# Reading side-chain swaps in a phasin minibinder

The target is phasin from an unclassified Methylobacterium.

Target sequence: MNAPTYEIPAELRDFAEKSVGQARTAVSSLLGTVVKSAVQLQTSSNTVHETIQSVIAKGLDQVQANASSTFDFAQKLVRTRDVKEAFELQSAFLHSQIAAIQTQAKDLGALAQKATKGA

Starting binder: SRRRRLVERDDRMITVREQRAGALARRFQDLIDVKDLIGRLAEDLDDGRLRRRPIRQAAEARAALQVAKDDMARVHAHLLRVLRDQRRRHAA

Backbone model:
Amino acid sequence: MNAPTYEIPAELRDFAEKSVGQARTAVSSLLGTVVKSAVQLQTSSNTVHETIQSVIAKGLDQVQANASSTFDFAQKLVRTRDVKEAFELQSAFLHSQIAAIQTQAKDLGALAQKATKGA
Amino acid sequence: SRRRRLVERDDRMITVREQRAGALARRFQDLIDVKDLIGRLAEDLDDGRLRRRPIRQAAEARAALQVAKDDMARVHAHLLRVLRDQRRRHAA
């Protein structure tokens, strides 16, 4: 049975999946390099340096999680076959991102307060 | 958008869909902006061994994010067109 109510043209889907995959790879490579640099600084640090690095490490983890969520959602969106389902996925993604951003801002703010209070 | 084409039926639903289509583009733009910040941070953290590599990687990530953002904008435009076509058929 092949009567779909909605379909992204295959060429557009293929282009979007490829470019999202390339963005995922490039972002993962950059974040991996930066995390390695931050770890190297932690092994040679003093107390103030360690506190600042904890804030940086937490921020990088959050960026990595946010990027993964964005790429995963983009991939799901291009694979849907129902326009209503596509926009419901987008609404759910928006709500989840708002909640995640609020939590992440609270967590990072608390760490940043510790760092500045020590100075 | 032209009022005469969108008049009255579910205009507010299409407008909400258009705003939500921009949310993914905004997330990609946020990642681009954060990648610029991360690149500058990597320069501050780099002891000289990794300096040129993070700069290249940041530029590559920025370009790839922009291409993906543009492709996903085209996906969203297609979804909106399909939605309008479906609503026109149901309204007739």

All structures and outcomes here are computed predictions, not laboratory measurements.

## Step 1: Q57Y

Q: What does Q57Y, in the binder's second helix, do to the starting design?

A: Computed binding goes down. Gln57 rests against the target's Leu30 and hydrogen-bonds to its Thr33. Tyrosine touches both but loses the hydrogen bond, which may explain the cost. The starting design remains the baseline.

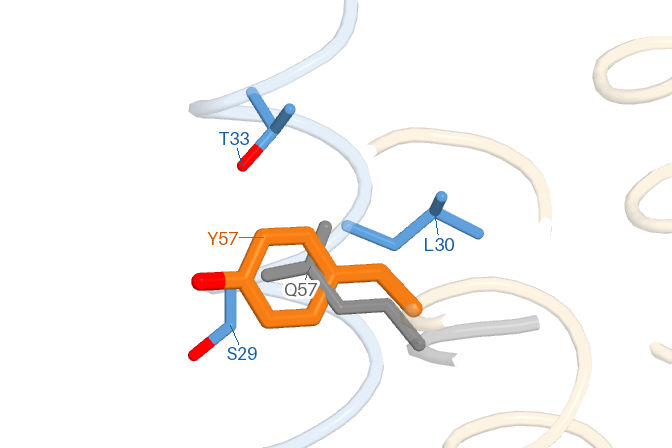
Q57Y beside target Leu30 and Thr33, with the old side chain gray, the new one orange and target residues blue. Each close-up shows one of several predicted models, with close polar atoms joined by dashes; only those that persist from model to model count as bonds in the text.

## Step 2: F28Y and R74K

Q: How does F28Y in the first helix fare alongside R74K in the second?

A: The predicted effect is strongly negative, and no reliable complex emerges. In the baseline, Phe28 lies against target Thr70 and Phe71, while Arg74 only grazes target Leu12. Burying tyrosine's hydroxyl is a plausible problem, but neither swap is isolated. Both are dropped.

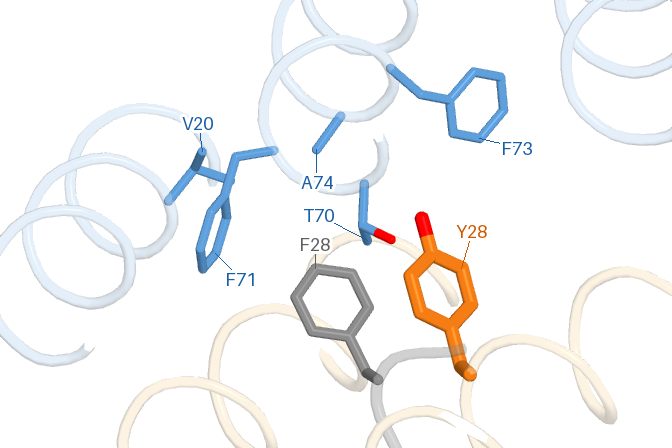
F28Y near target Thr70, Phe71 and Ala74.

## Step 3: A23R and D71N

Q: What follows from first-helix A23R combined with second-helix D71N?

A: The modelled interface deteriorates sharply, leaving the binder's placement uncertain, and the pair is discarded. Binder Ala23 scarcely reaches target Leu94, whereas Asp71 touches target Ala16 and hydrogen-bonds to Ser19. Either the bulky arginine or the loss of aspartate's charge could be responsible.

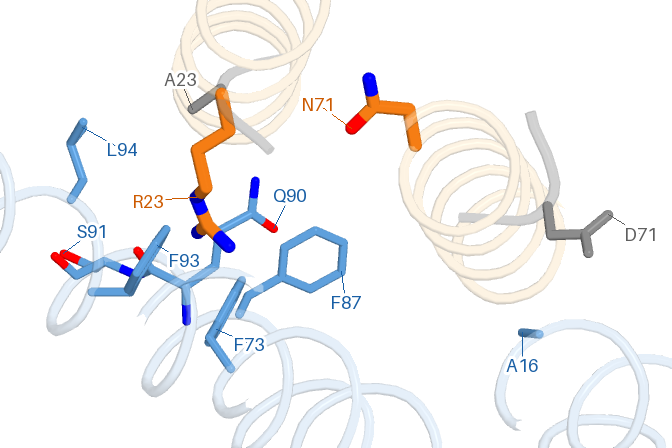
D71N and A23R, with target residues including Ala16 and Leu94.

## Step 4: M72V

Q: Is M72V, in the second helix, expected to help or hurt?

A: It is expected to hurt badly, so methionine stays. Met72 reaches among the target's Val20, Ala74, Leu77 and Val78, and with valine no convincing arrangement is found. Valine is also hydrophobic, but probably too short to fill that space.

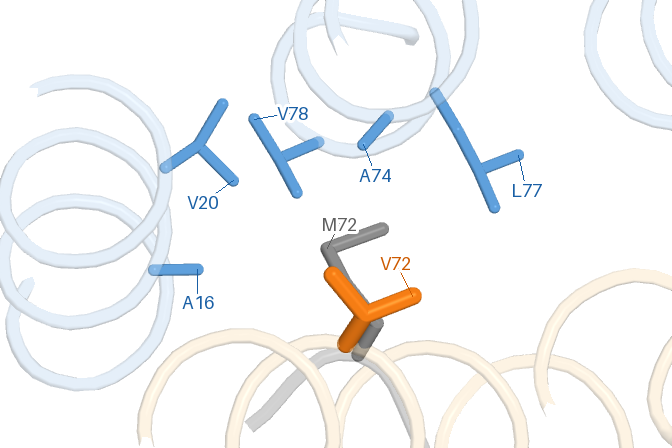
M72V among target Val20, Ala74, Leu77 and Val78.

## Step 5: L24I and V75M

Q: What happens with one hydrophobic swap in each helix, L24I and V75M?

A: Computed binding goes down steeply, with no trustworthy pose, and neither is kept. Leu24 ordinarily meets target Phe73 and Ala74, and Val75 meets target Leu12 and Val78. Isoleucine's branching or methionine's length might spoil the fit; this step cannot separate them.

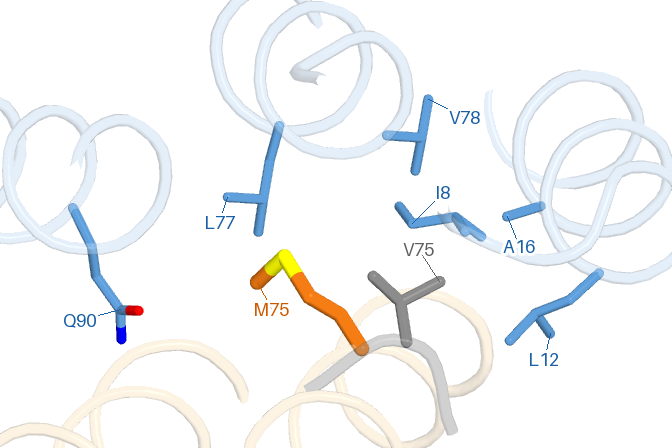
V75M near target Leu12, Leu77 and Val78.

## Step 6: V34Y and A64V

Q: How does the design respond to a larger side chain in each helix, V34Y and A64V?

A: The predicted effect is roughly neutral, and the baseline stands. Tyr34 keeps valine's contact with target Val63, while Val64 keeps target Ala23 and adds Gln22. Both sites seem to have room for bulk, without a net reward.

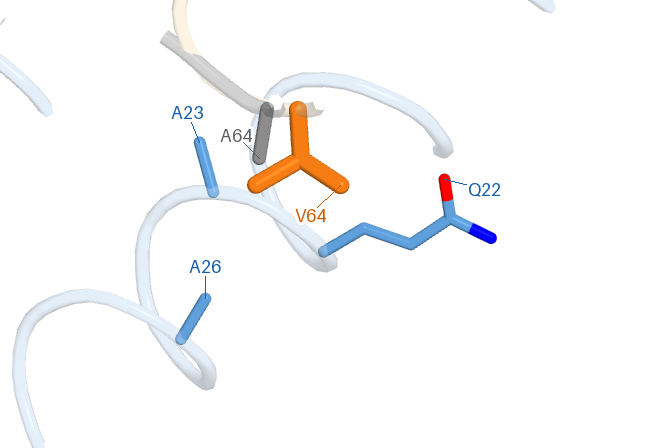
A64V beside target Gln22, Ala23 and Ala26.

## Step 7: P54T

Q: What does P54T do, early in the second helix?

A: The modelled interface improves, and this becomes the baseline. Pro54 sits against target Thr33, while threonine only skims that area. Binder Leu50 gains a contact with target Ser37, but others disappear, including binder His78's hydrogen bond to the target's Glu7 backbone. Contacts alone do not explain the gain; replacing rigid proline may let the helix settle differently.

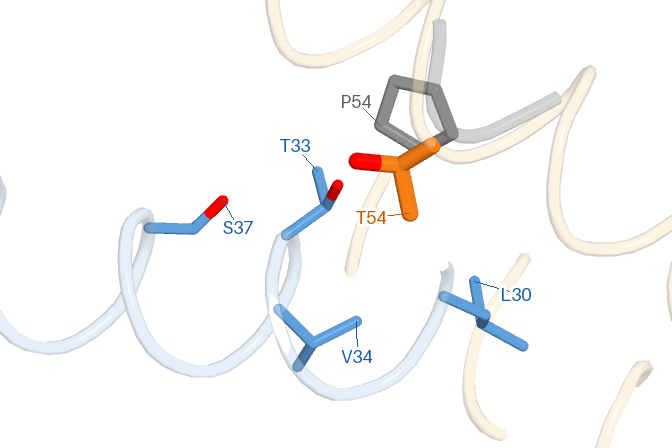
P54T with target Leu30, Thr33, Val34 and Ser37.

## Step 8: L24I and V82S

Q: How does L24I fare when paired with V82S, late in the second helix?

A: Computed binding holds about level, and neither swap is adopted. Ile24 keeps target Phe73 but loses Ala74. Ser82 touches target Glu7 in place of Tyr6 and Val83. Isoleucine's tolerance here makes V75M the likelier culprit in step 5, though the baseline differs.

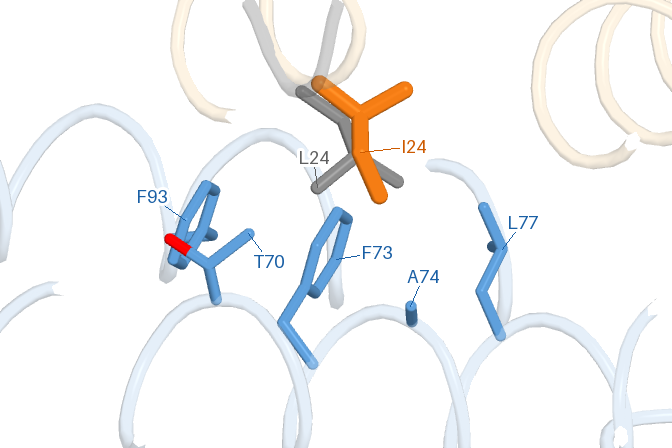
L24I near target Phe73, Ala74 and Phe93.

## Step 9: F28D

Q: What is the effect of placing an acid in the first helix with F28D?

A: It is predicted to destabilize the complex severely, and no dependable binding mode remains. Aspartate removes the ring that lay against target Thr70 and Phe71 and probably puts a charge in a largely nonpolar patch. Phe28 stays. Together with step 2, this suggests the site dislikes added polarity.

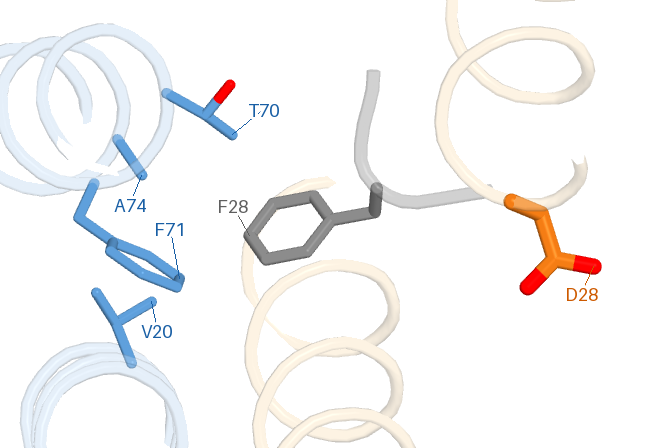
F28D with target Val20, Thr70, Phe71 and Ala74.

## Step 10: R20A and R27L

Q: What comes of replacing two first-helix arginines through R20A and R27L?

A: The modelled interface deteriorates greatly, and the pair is rejected. Arg20 only brushes the target, but Arg27 lies along its Thr70, Phe93, Gln97 and Ile101. In the variant the binder shifts: Ala20 meets target Phe73, Leu27 meets target Ala67, Thr70 and Phe71, and the binder's Leu24 and Phe28 lose contacts. Losing Arg27's long reach is a possible cause, untested alone.

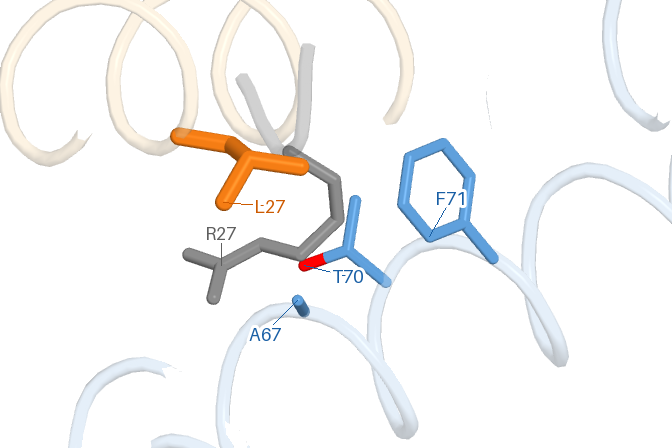
R27L beside target Ala67, Thr70 and Phe71.

## Step 11: V67A

Q: Does trimming a second-helix side chain with V67A matter?

A: It is expected to make little difference, and the baseline is unchanged. Valine and alanine both make only glancing contact with target Ser19, so this position appears peripheral.

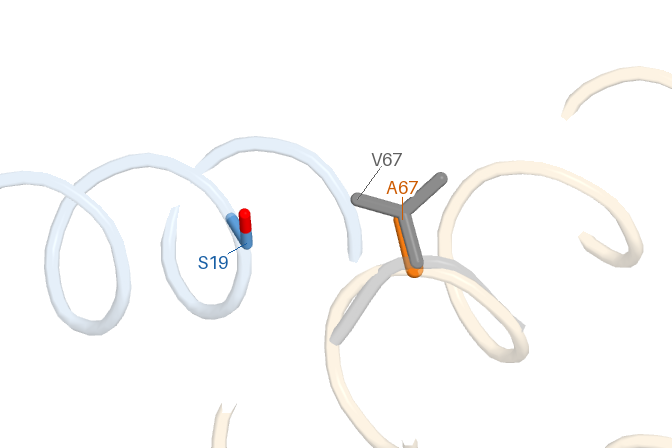
V67A next to target Ser19.

## Step 12: R20Y

Q: What does an aromatic ring, introduced by R20Y, do in the first helix?

A: Computed binding hardly moves, so the swap is set aside. Tyrosine settles against target Gln90, Ser91 and Leu94, which arginine merely grazes, while binder Leu80 loses target Phe87. Closer local contact need not improve the whole interface.

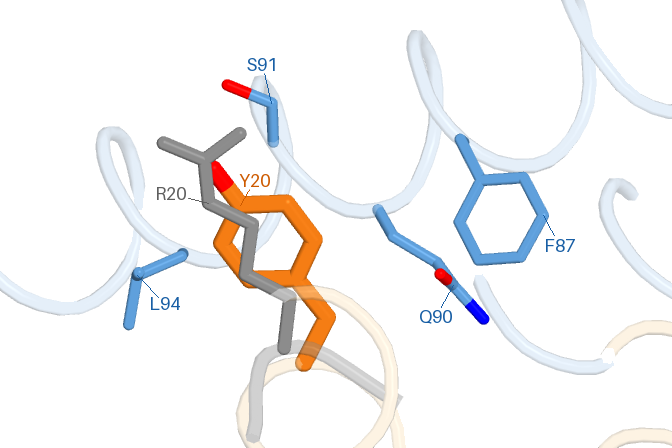
R20Y near target Gln90, Ser91 and Leu94.

## Step 13: R17T

Q: How does R17T, one turn earlier in that helix, compare with the baseline?

A: The predicted effect is positive, and the swap is carried forward. Arg17 leans on target Phe87, whereas Thr17 hydrogen-bonds to target Gln90, and the binder's Met13 and Val16 take over against Phe87. The small polar side chain may supply a bond while making room for hydrophobic neighbours.

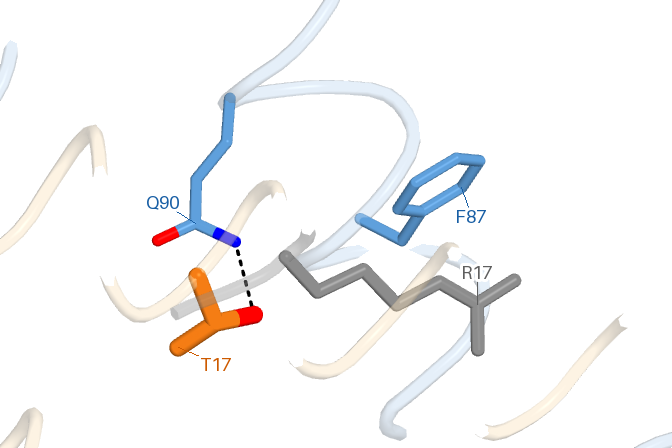
R17T with target Phe87 and Gln90.

## Step 14: K35Q

Q: What happens when K35Q removes a charge from the first helix?

A: The modelled interface is about as good as before, and the swap is not retained. Lys35 touches target Val27 and Leu30, and glutamine keeps only Leu30. Lysine's charge seems dispensable beside these nonpolar residues.

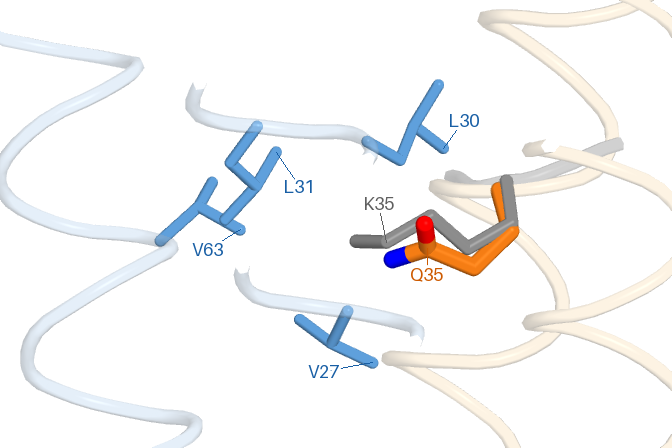
K35Q beside target Val27 and Leu30.

## Step 15: R20L and L65H

Q: How does R20L fare together with second-helix L65H?

A: The pair is expected to hurt greatly, yields no credible pose and is dropped. In this baseline, Arg20 touches target Gln90 and Leu94 and hydrogen-bonds to Gln97. Leu65 nestles against target Val27 and Phe71. Since position 20 tolerates tyrosine, polar histidine in that greasy patch is the stronger suspect, though unproven.

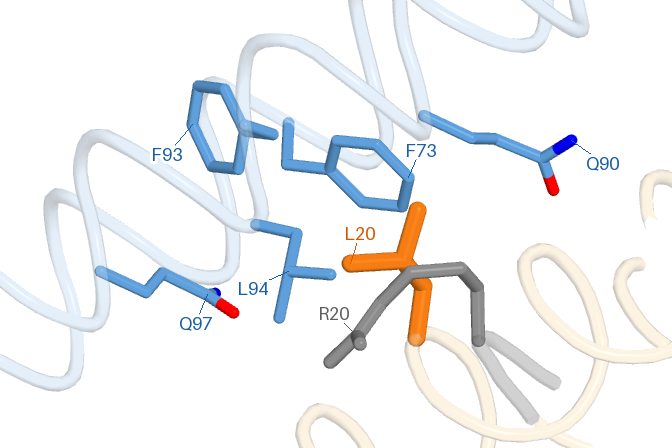
R20L near target Gln90, Leu94 and Gln97.

## Step 16: R20F

Q: What does R20F do on its own?

A: The predicted effect is negligible, and the baseline holds. Phenylalanine keeps target Gln90 and Leu94 and adds Leu77 and Phe93, but gives up the hydrogen bond to Gln97. That loss and others, such as binder Leu24's contact with target Phe73, may offset the new packing.

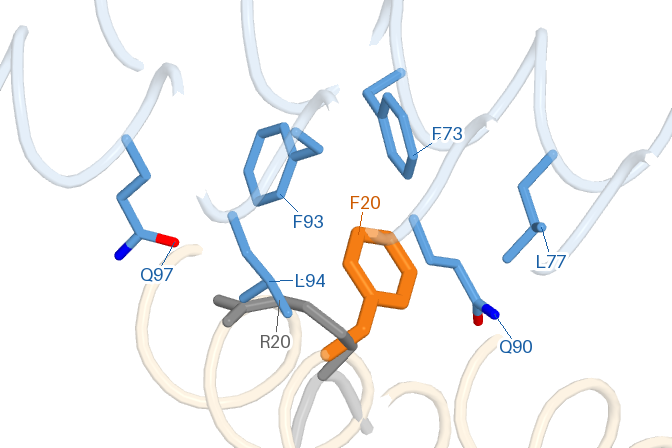
R20F among target Leu77, Gln90, Phe93 and Leu94.

## Step 17: R20G and K35V

Q: What results from combining R20G and K35V in the first helix?

A: Computed binding goes up, and both swaps are kept. Gly20 loses the hydrogen bond to target Gln97 and hardly reaches the target, while Val35 retains target Leu30 but not Val27. The binder's Val16, Gln19 and Arg27 gain contacts with target Gln90, Leu94 and Thr70, respectively. Smaller side chains may let this helix sit closer, but neither swap can be credited alone.

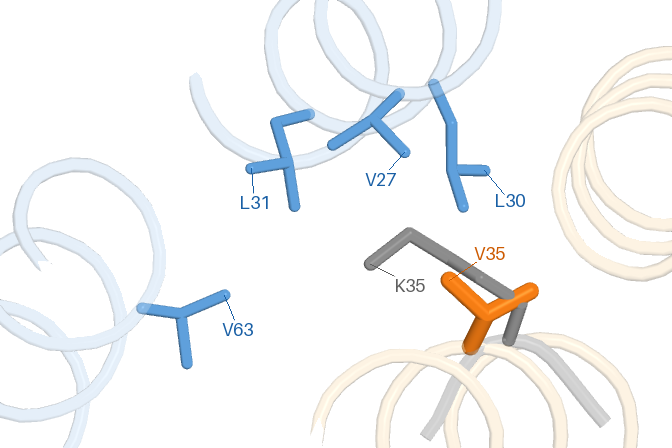
K35V with target Val27, Leu30, Leu31 and Val63.

## The best design

The top-ranked design carries R17T, R20G, K35V and P54T. Its predicted binding is far better than the starting design's, and its interface is modelled with confidence.

Final binder: SRRRRLVERDDRMITVTEQGAGALARRFQDLIDVVDLIGRLAEDLDDGRLRRRTIRQAAEARAALQVAKDDMARVHAHLLRVLRDQRRRHAA

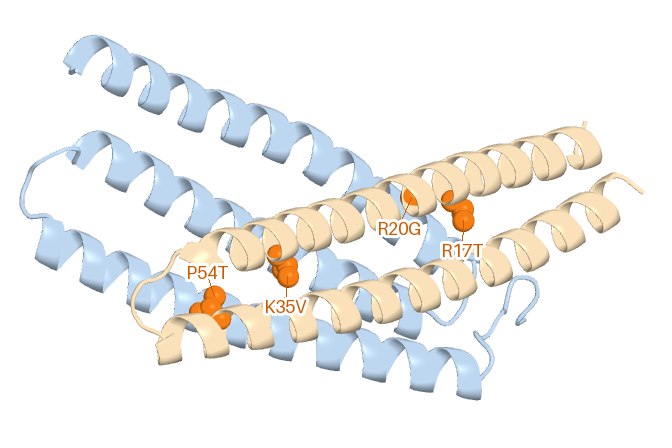
The whole final complex, with the target pale blue, the binder pale orange and side chains that differ from the start as orange spheres.

## What this target wants from a binder

The predictions favor two helices presenting a well-fitted hydrophobic face. Single swaps give the clearest support to a nonpolar ring at binder position 28, against target Thr70 and Phe71, and a long hydrophobic side chain at 72, among target Val20, Ala74, Leu77 and Val78. Paired swaps suggest, less firmly, keeping the binder's Leu65 nonpolar, Val75 compact and Arg27 long.

Around that core, the models favor hydrogen bonds from binder Thr17 to target Gln90, from Gln57 to target Thr33 and possibly from Asp71 to target Ser19. They also prefer threonine to proline at binder position 54, and favor glycine at 20 together with valine at 35.

The swaps to avoid are those that put an acid at 28, shorten 72 or trade the hydrogen bond at 57 for a ring. Aromatic side chains at 20, or extra bulk at 34 and 64 together, are tolerated but bring no predicted gain.